# How do edits change a minibinder's fit to a WXG100 protein?

The starting design is a 65-residue minibinder with two helices joined by a loop. Both lie against the helices of its target, a WXG100 family type VII secretion protein from Streptomyces, making mostly hydrophobic contacts.

Target sequence: MADVTLEVQRANAAIDDMVKANTDMVNALTELLSQLGPLKASFSGQTATVYTDFQNQANAAIETMNSQFGMGAQSLKEMVDGQVAGDKRGSGMF

Starting design: MSMEEVADEIDRNLEQIVKILREAIRIAEESISSDAKRRRAKALVDRILEGIEKTKAALEELRSQ

Backbone model:
């Protein structure tokens, strides 16, 4: 029984670590795009096309990271918190 | 949506980020001539890789629960 509370604390800590890691990744990827952006002026033909595809994919990944990690982490927290609430009610309501 | 479905979506996004990093490394190695800019780009890639590792470790913890 005490292990359930510890398991919930570990799960929530893991979710918080993911949120922090996502924030760090978004910031780093955004800055990486900023570092590579000026190189666009020195690109020609095929290289410019490859860079544009990379830029589009990176921007899409940033949008996905912000949306899915945020919403996914919230969903995981709700699932973990729901398990605790269900356990507390299970002895009386089931 | 189940916890496993949420974790699988996050894993797929991490795979996409890995593909992006491979392209970024190639572009940086081929196109950046400044040593200072190369070191900064490498540091940013390392930070993203660290975030990926931390996210994977967190997912493993959640899946083992």
């Amino acid at each position: 029984m005490a292990d359930v509370t510890l398991e919930v604390q570990r799960a929530n800590a893991a979710i918080d670590d993911m949120v922090k890691a996502n924030t760090d990744m978004v910031n780093a990827l955004t800055e990486l795009l900023s570092q590579l952006g000026p190189l666009k002026a020195s690109f020609s033909g095929q290289t410019a096309t490859v860079y544009t595809d990379f830029q589009n994919q990176a921007n899409a990944a940033i949008e996905t990271m912000n949306s899915q990690f945020g919403m996914g982490a919230q969903s995981l927290k709700e699932m973990v918190d729901g398990q605790v609430a269900g356990d507390k009610r299970g002895s009386g309501m089931f | 949506m189940s916890m496993e479905e949420v974790a699988d979506e996050i894993d797929r996004n991490l795979e996409q980020i890995v593909k992006i990093l491979r392209e970024a490394i190639r572009i940086a190695e081929e196109s950046i001539s400044s040593d200072a800019k190369r070191r900064r780009a490498k540091a940013l890639v390392d930070r993203i890789l660290e975030g990926i590792e931390k996210t994977k470790a967190a997912l493993e913890e959640l899946r083992s629960q």

All structures and binding outcomes here are computed, and none has been measured. Each step edits the reference, meaning the best binder so far.

## Step 1

Ala58, in the binder's second helix, rests against the target's Ala14 and Met18. How does changing alanine 58 to leucine compare with the reference?

It falls behind in predicted binding. No reliable pose emerges, suggesting that leucine is too bulky here.

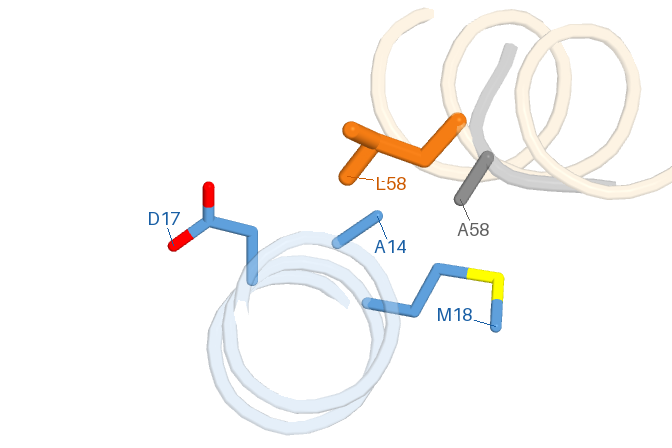
Alanine 58 to leucine near target Ala14, Asp17 and Met18, with the old side chain gray, the new one orange and target residues blue. Throughout, dashed lines are the polar contacts of just the one model drawn; a bond that most other predictions lack is treated as absent in the text.

## Step 2

Lys56, in the second helix, has no lasting target contact. Does lysine 56 to arginine leave binding unchanged?

Yes, the prediction is about the same. Arginine keeps the charge and likewise finds no steady partner.

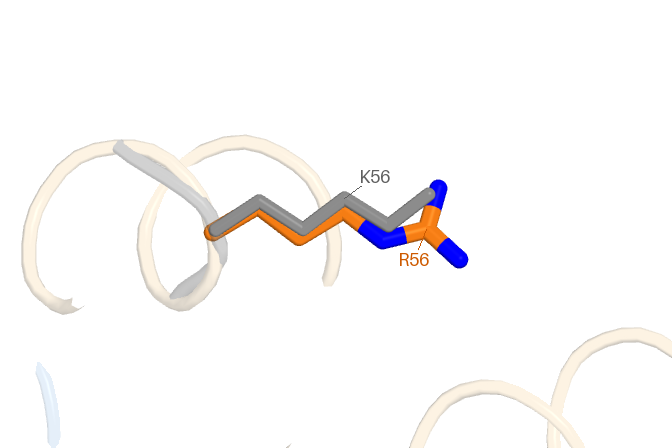
Lysine 56 to arginine, with no target residue near enough to draw.

## Step 3

In the second helix, Ala41 grazes the target's Leu32, while Leu62 meets its Ala11, Ala14 and Ile15. Do alanine 41 to leucine and leucine 62 to phenylalanine strengthen or weaken the complex?

They greatly weaken the modelled complex, leaving its pose uncertain. Either larger side chain could crowd the interface.

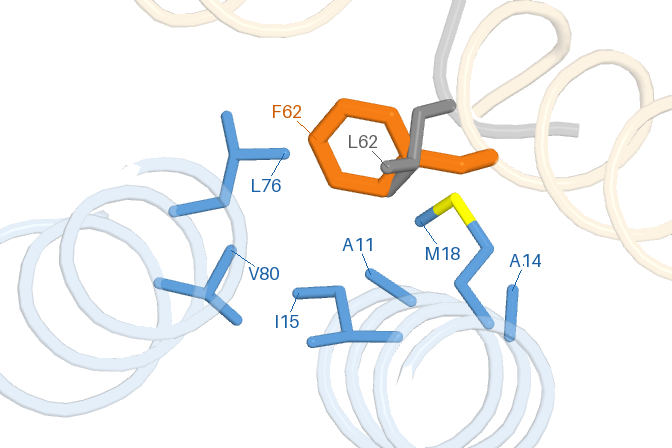
Leucine 62 to phenylalanine near target Ala11, Ala14, Ile15, Met18, Leu76 and Val80.

## Step 4

Lys37, early in the second helix, brushes the target's Gln35. Does lysine 37 to aspartate enhance binding?

Yes, predicted binding improves, and this becomes the reference. Backbone hydrogen bonds link Asp37 and Ala41 to the target's Gln35, and Glu9 to its Gln68, although Arg40 loses a salt bridge to its Glu31. Aspartate may stabilize the helix's start, where negative charge is generally favorable.

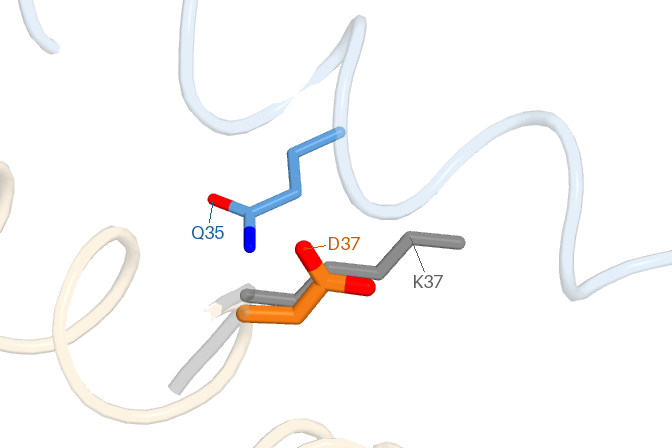
Lysine 37 to aspartate beside target Gln35.

## Step 5

First-helix Ala24 touches the target's Phe54, and second-helix Arg40 its Gln35. Do alanine 24 to glutamine and arginine 40 to isoleucine gain or lose affinity?

They lose much predicted affinity. Both keep their partners and Gln24 also reaches the target's Leu36, but hydrogen bonds to its Gln57 and Gln68 vanish. Polar glutamine may suit this hydrophobic patch poorly, though neither edit is tested alone.

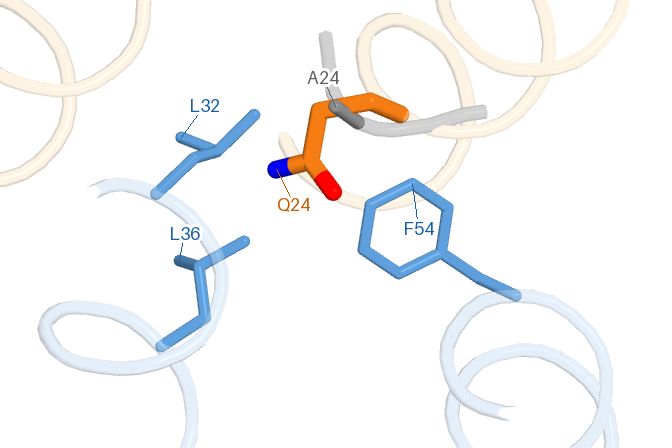
Alanine 24 to glutamine near target Leu32, Leu36 and Phe54.

## Step 6

Thr55, in the second helix, sits against the target's Met18 and Phe69. Is threonine 55 to glutamine tolerated without loss of affinity?

Yes, computed affinity even improves, and the edit is kept. Glutamine retains both partners and adds the target's Met25. Its reach probably outweighs a contact lost between binder Ile32 and target Leu36.

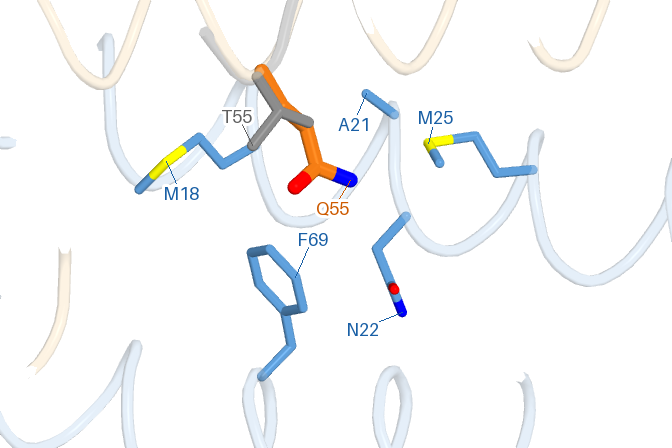
Threonine 55 to glutamine near target Met18, Ala21, Asn22, Met25 and Phe69.

## Step 7

Met3, at the first helix's start, lies on the target's Leu76 and Met79. How does changing methionine 3 to lysine stack up against the reference?

Predicted binding is roughly level, so methionine stays. Lysine only skims the target's Gln83, while binder Arg47 gains a salt bridge to target Asp24. The lost packing may be dispensable or offset.

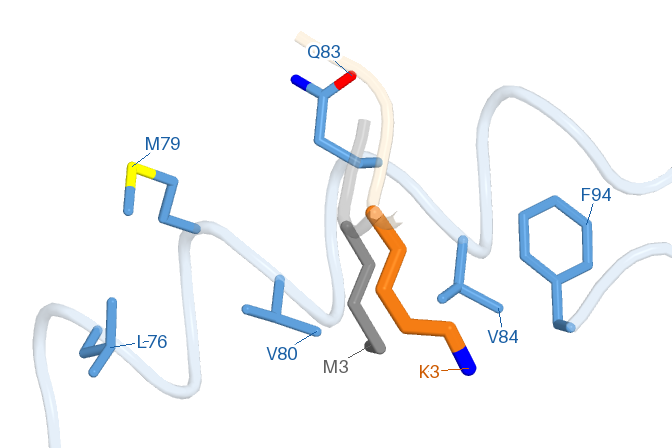
Methionine 3 to lysine near target Leu76, Met79, Val80 and Gln83.

## Step 8

Gln55 spans the target's Met18, Met25 and Phe69. Does glutamine 55 to valine leave binding unchanged?

No, predicted binding drops. Valine reaches only Met18. Like threonine, it is short and branched, suggesting that length matters more than hydrophobicity here.

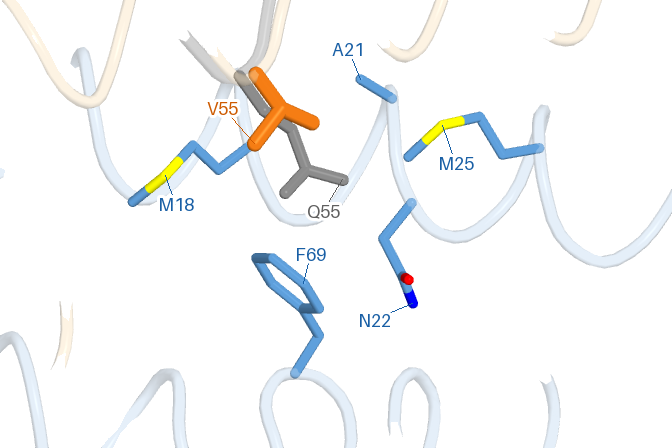
Glutamine 55 to valine near target Met18, Ala21, Asn22, Met25 and Phe69.

## Step 9

In the second helix, Ile48 contacts the target's Ala28 and Leu29, while Glu61 touches its Ala14 and forms a salt bridge with its Arg10. Do isoleucine 48 to arginine and glutamate 61 to aspartate strengthen or weaken the complex?

They weaken it sharply in the prediction, with no dependable pose. Burying arginine's charge is a plausible cause, but the shorter acid could contribute.

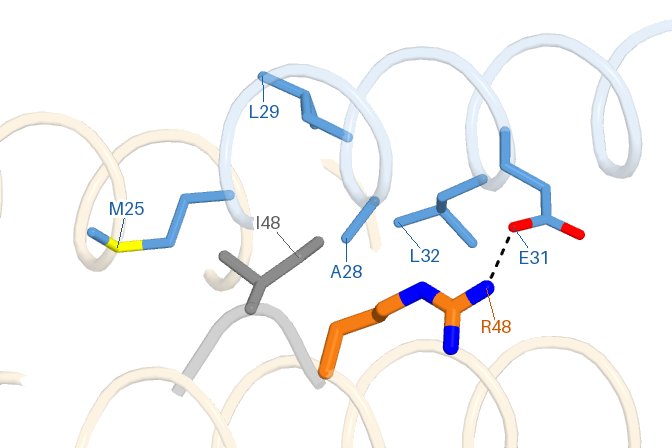
Isoleucine 48 to arginine near target Met25, Ala28, Leu29, Glu31 and Leu32.

## Step 10

The binder's Ala28, in the first helix, grazes the target's Leu36, and Glu61 still meets its Arg10 and Ala14. Do alanine 28 to valine and glutamate 61 to isoleucine enhance binding?

Yes, computed binding rises, and both carry forward. Val28 has no steady target contact, and Ile61 keeps Ala14 without the salt bridge. Binder Ile10 gains target Met18. Hydrophobic packing may improve, though neither edit can be credited alone.

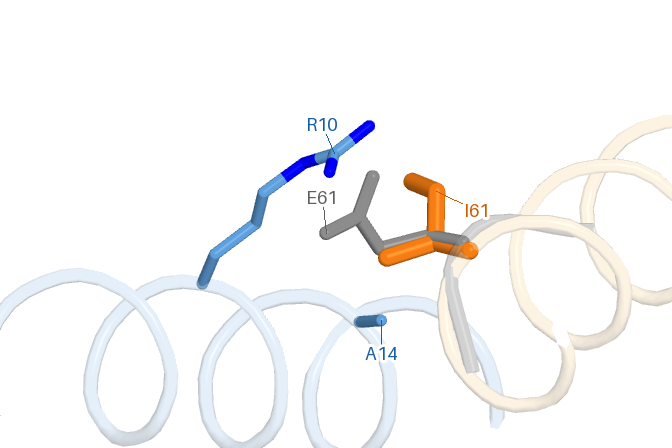
Glutamate 61 to isoleucine beside target Arg10 and Ala14.

## Step 11

In the first helix, Val6 touches the target's Leu76, while Ser31 meets its Phe43 and hydrogen-bonds to its Thr47. Do valine 6 to isoleucine and serine 31 to glycine gain or lose affinity?

They gain predicted affinity, giving a new reference. Ile6 covers the target's Gly72, Leu76 and Met79, while Gly31 makes only glancing contacts. Binder Gln55 trades target Phe69 for a hydrogen bond to Asn22. Isoleucine's wider coverage may help, but the edits' effects cannot be separated.

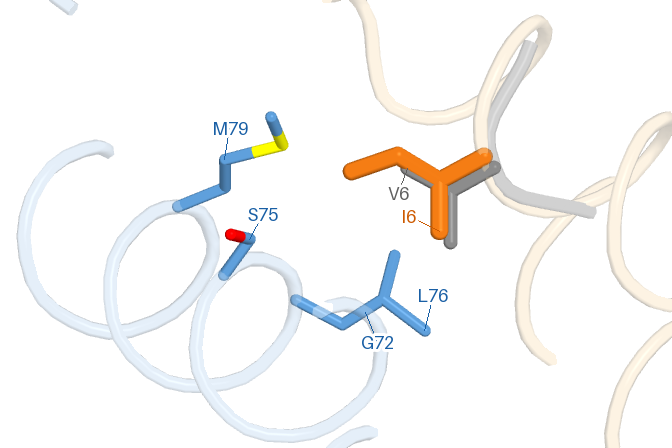
Valine 6 to isoleucine near target Gly72, Ser75, Leu76 and Met79.

## Step 12

First-helix Ile10 contacts the target's Met18 and Phe69, and Ala58 its Ala14 and Met18. Are isoleucine 10 to methionine and alanine 58 to serine tolerated without loss of affinity?

No, expected affinity falls steeply, and the pose is unresolved. Both edits border the target's Met18 and may together disturb packing there.

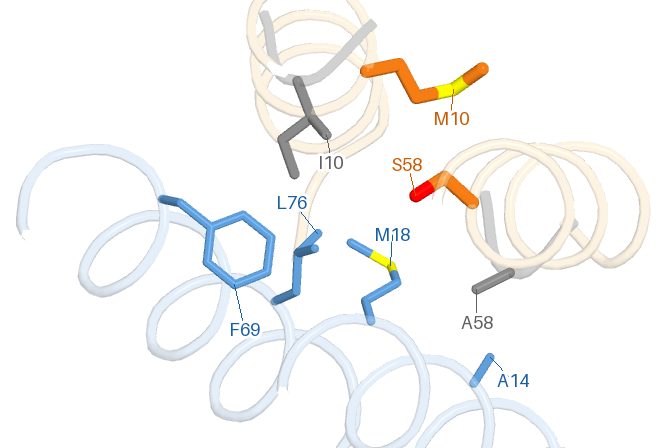
Isoleucine 10 to methionine and alanine 58 to serine, laid onto the earlier pose near target Ala14, Met18, Phe69 and Leu76.

## Step 13

Ile48 lies against the target's Met25, Ala28 and Leu29, and Ala58 against its Ala14 and Met18. How do isoleucine 48 to valine and alanine 58 to serine compare with the reference?

They fall far behind in predicted binding. The pose changes, with Val48 just brushing the target's Met25 and Leu29, and Ser58 lacking steady contact. Valine may underfill this patch, though serine could share the blame.

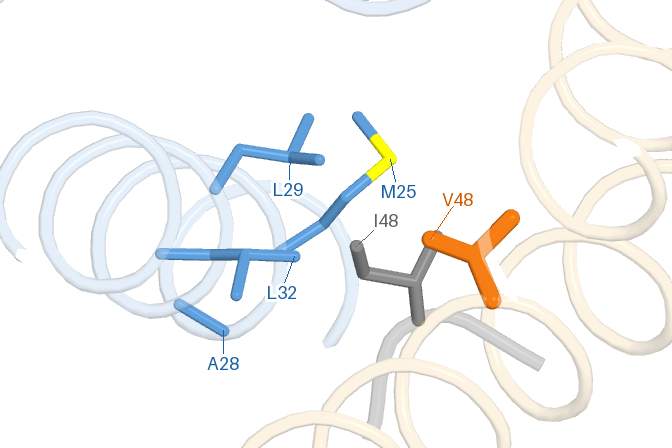
Isoleucine 48 to valine near target Met25, Ala28, Leu29 and Leu32.

## Step 14

First-helix Ile27 contacts the target's Leu36, Phe43, Thr47, Val50, Tyr51 and Phe54, while Ala58 meets its Ala14 and Met18. Do isoleucine 27 to valine and alanine 58 to serine leave binding unchanged?

Yes, roughly, in the prediction, and neither is kept. Val27 loses the target's Thr47 and Phe54. Ser58 keeps its partners and hydrogen-bonds to Ala14's backbone. Serine can apparently fit, which casts suspicion on the edits at 10 and 48 in the previous two steps.

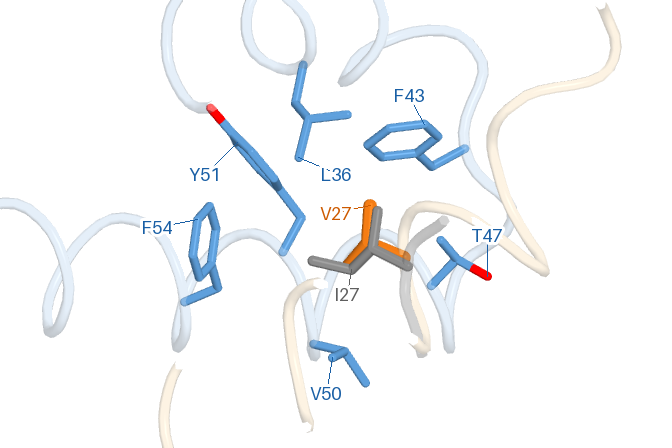
Isoleucine 27 to valine near target Leu36, Phe43, Thr47, Val50, Tyr51 and Phe54.

## Step 15

Second-helix Arg47 touches the target's Ala28 and forms a salt bridge with its Glu31, while Leu62 covers its Ala11, Ala14 and Ile15. Do arginine 47 to leucine and leucine 62 to lysine strengthen or weaken the complex?

They severely weaken the modelled complex. Leu47 keeps only the target's Ala28, and Lys62 merely grazes its Ala11 and Val80. Losing the salt bridge, the hydrophobic packing or both could explain this.

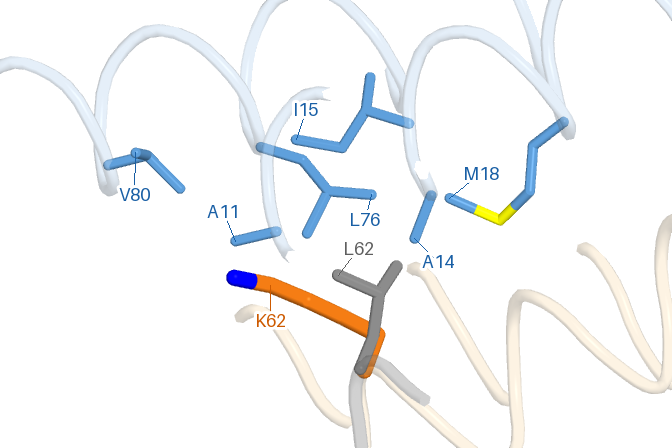
Leucine 62 to lysine near target Ala11, Ala14, Ile15, Met18, Leu76 and Val80.

## Step 16

Ala41 shares a backbone hydrogen bond with the target's Gln35, and Ala58 rests on its Ala14 and Met18. Do alanine 41 to valine and alanine 58 to leucine enhance binding?

No, predicted binding is greatly reduced, without a trustworthy pose. Leu58 was already unfavorable alone, and valine may add crowding.

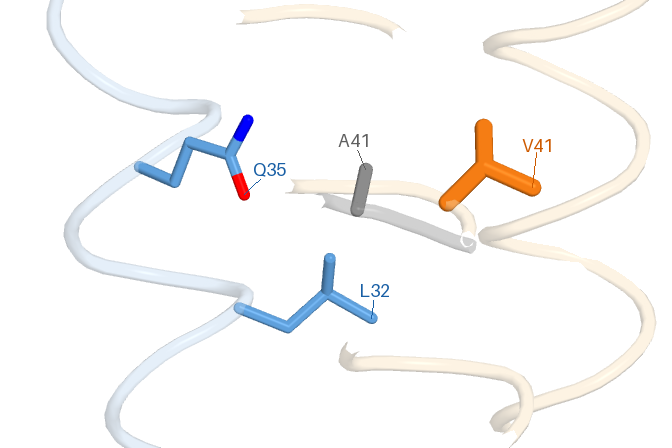
Alanine 41 to valine, laid onto the earlier pose near target Leu32 and Gln35.

## Which design comes out best?

The reference from step 11 does, with a confidently modelled interface and far better predicted binding than the start. It carries Ile6, Val28, Gly31, Asp37, Gln55 and Ile61.

Final design: MSMEEIADEIDRNLEQIVKILREAIRIVEEGISSDADRRRAKALVDRILEGIEKQKAALEILRSQ

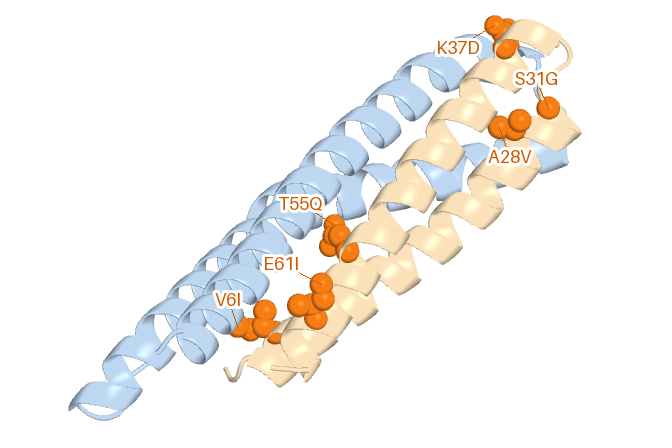
The final complex, with the target pale blue, the binder pale orange and side chains that differ from the start as orange spheres.

## What does this target want from a binder?

The predictions favor hydrophobic side chains along both binder helices. Ile6, Ile10, Ile17, Ile20 and Ile27 cover a stretch of target from Met79 through Phe69 and Phe54 to Leu36. Leu44, Ile48 and Leu62 cover another, from Leu32 through Met25 to Ala11.

Among the binder's polar residues, they favor aspartate at 37 and long glutamine at 55, which reaches the target's Met25 and Asn22. Position 58 appears to need a small side chain, while 3 and 56 tolerate the swaps tried.

Leucine at 58 and valine at 55 are disfavored. Paired edits also suggest avoiding bulk at 24 and 41, methionine at 10, valine or arginine at 48, and phenylalanine or lysine at 62.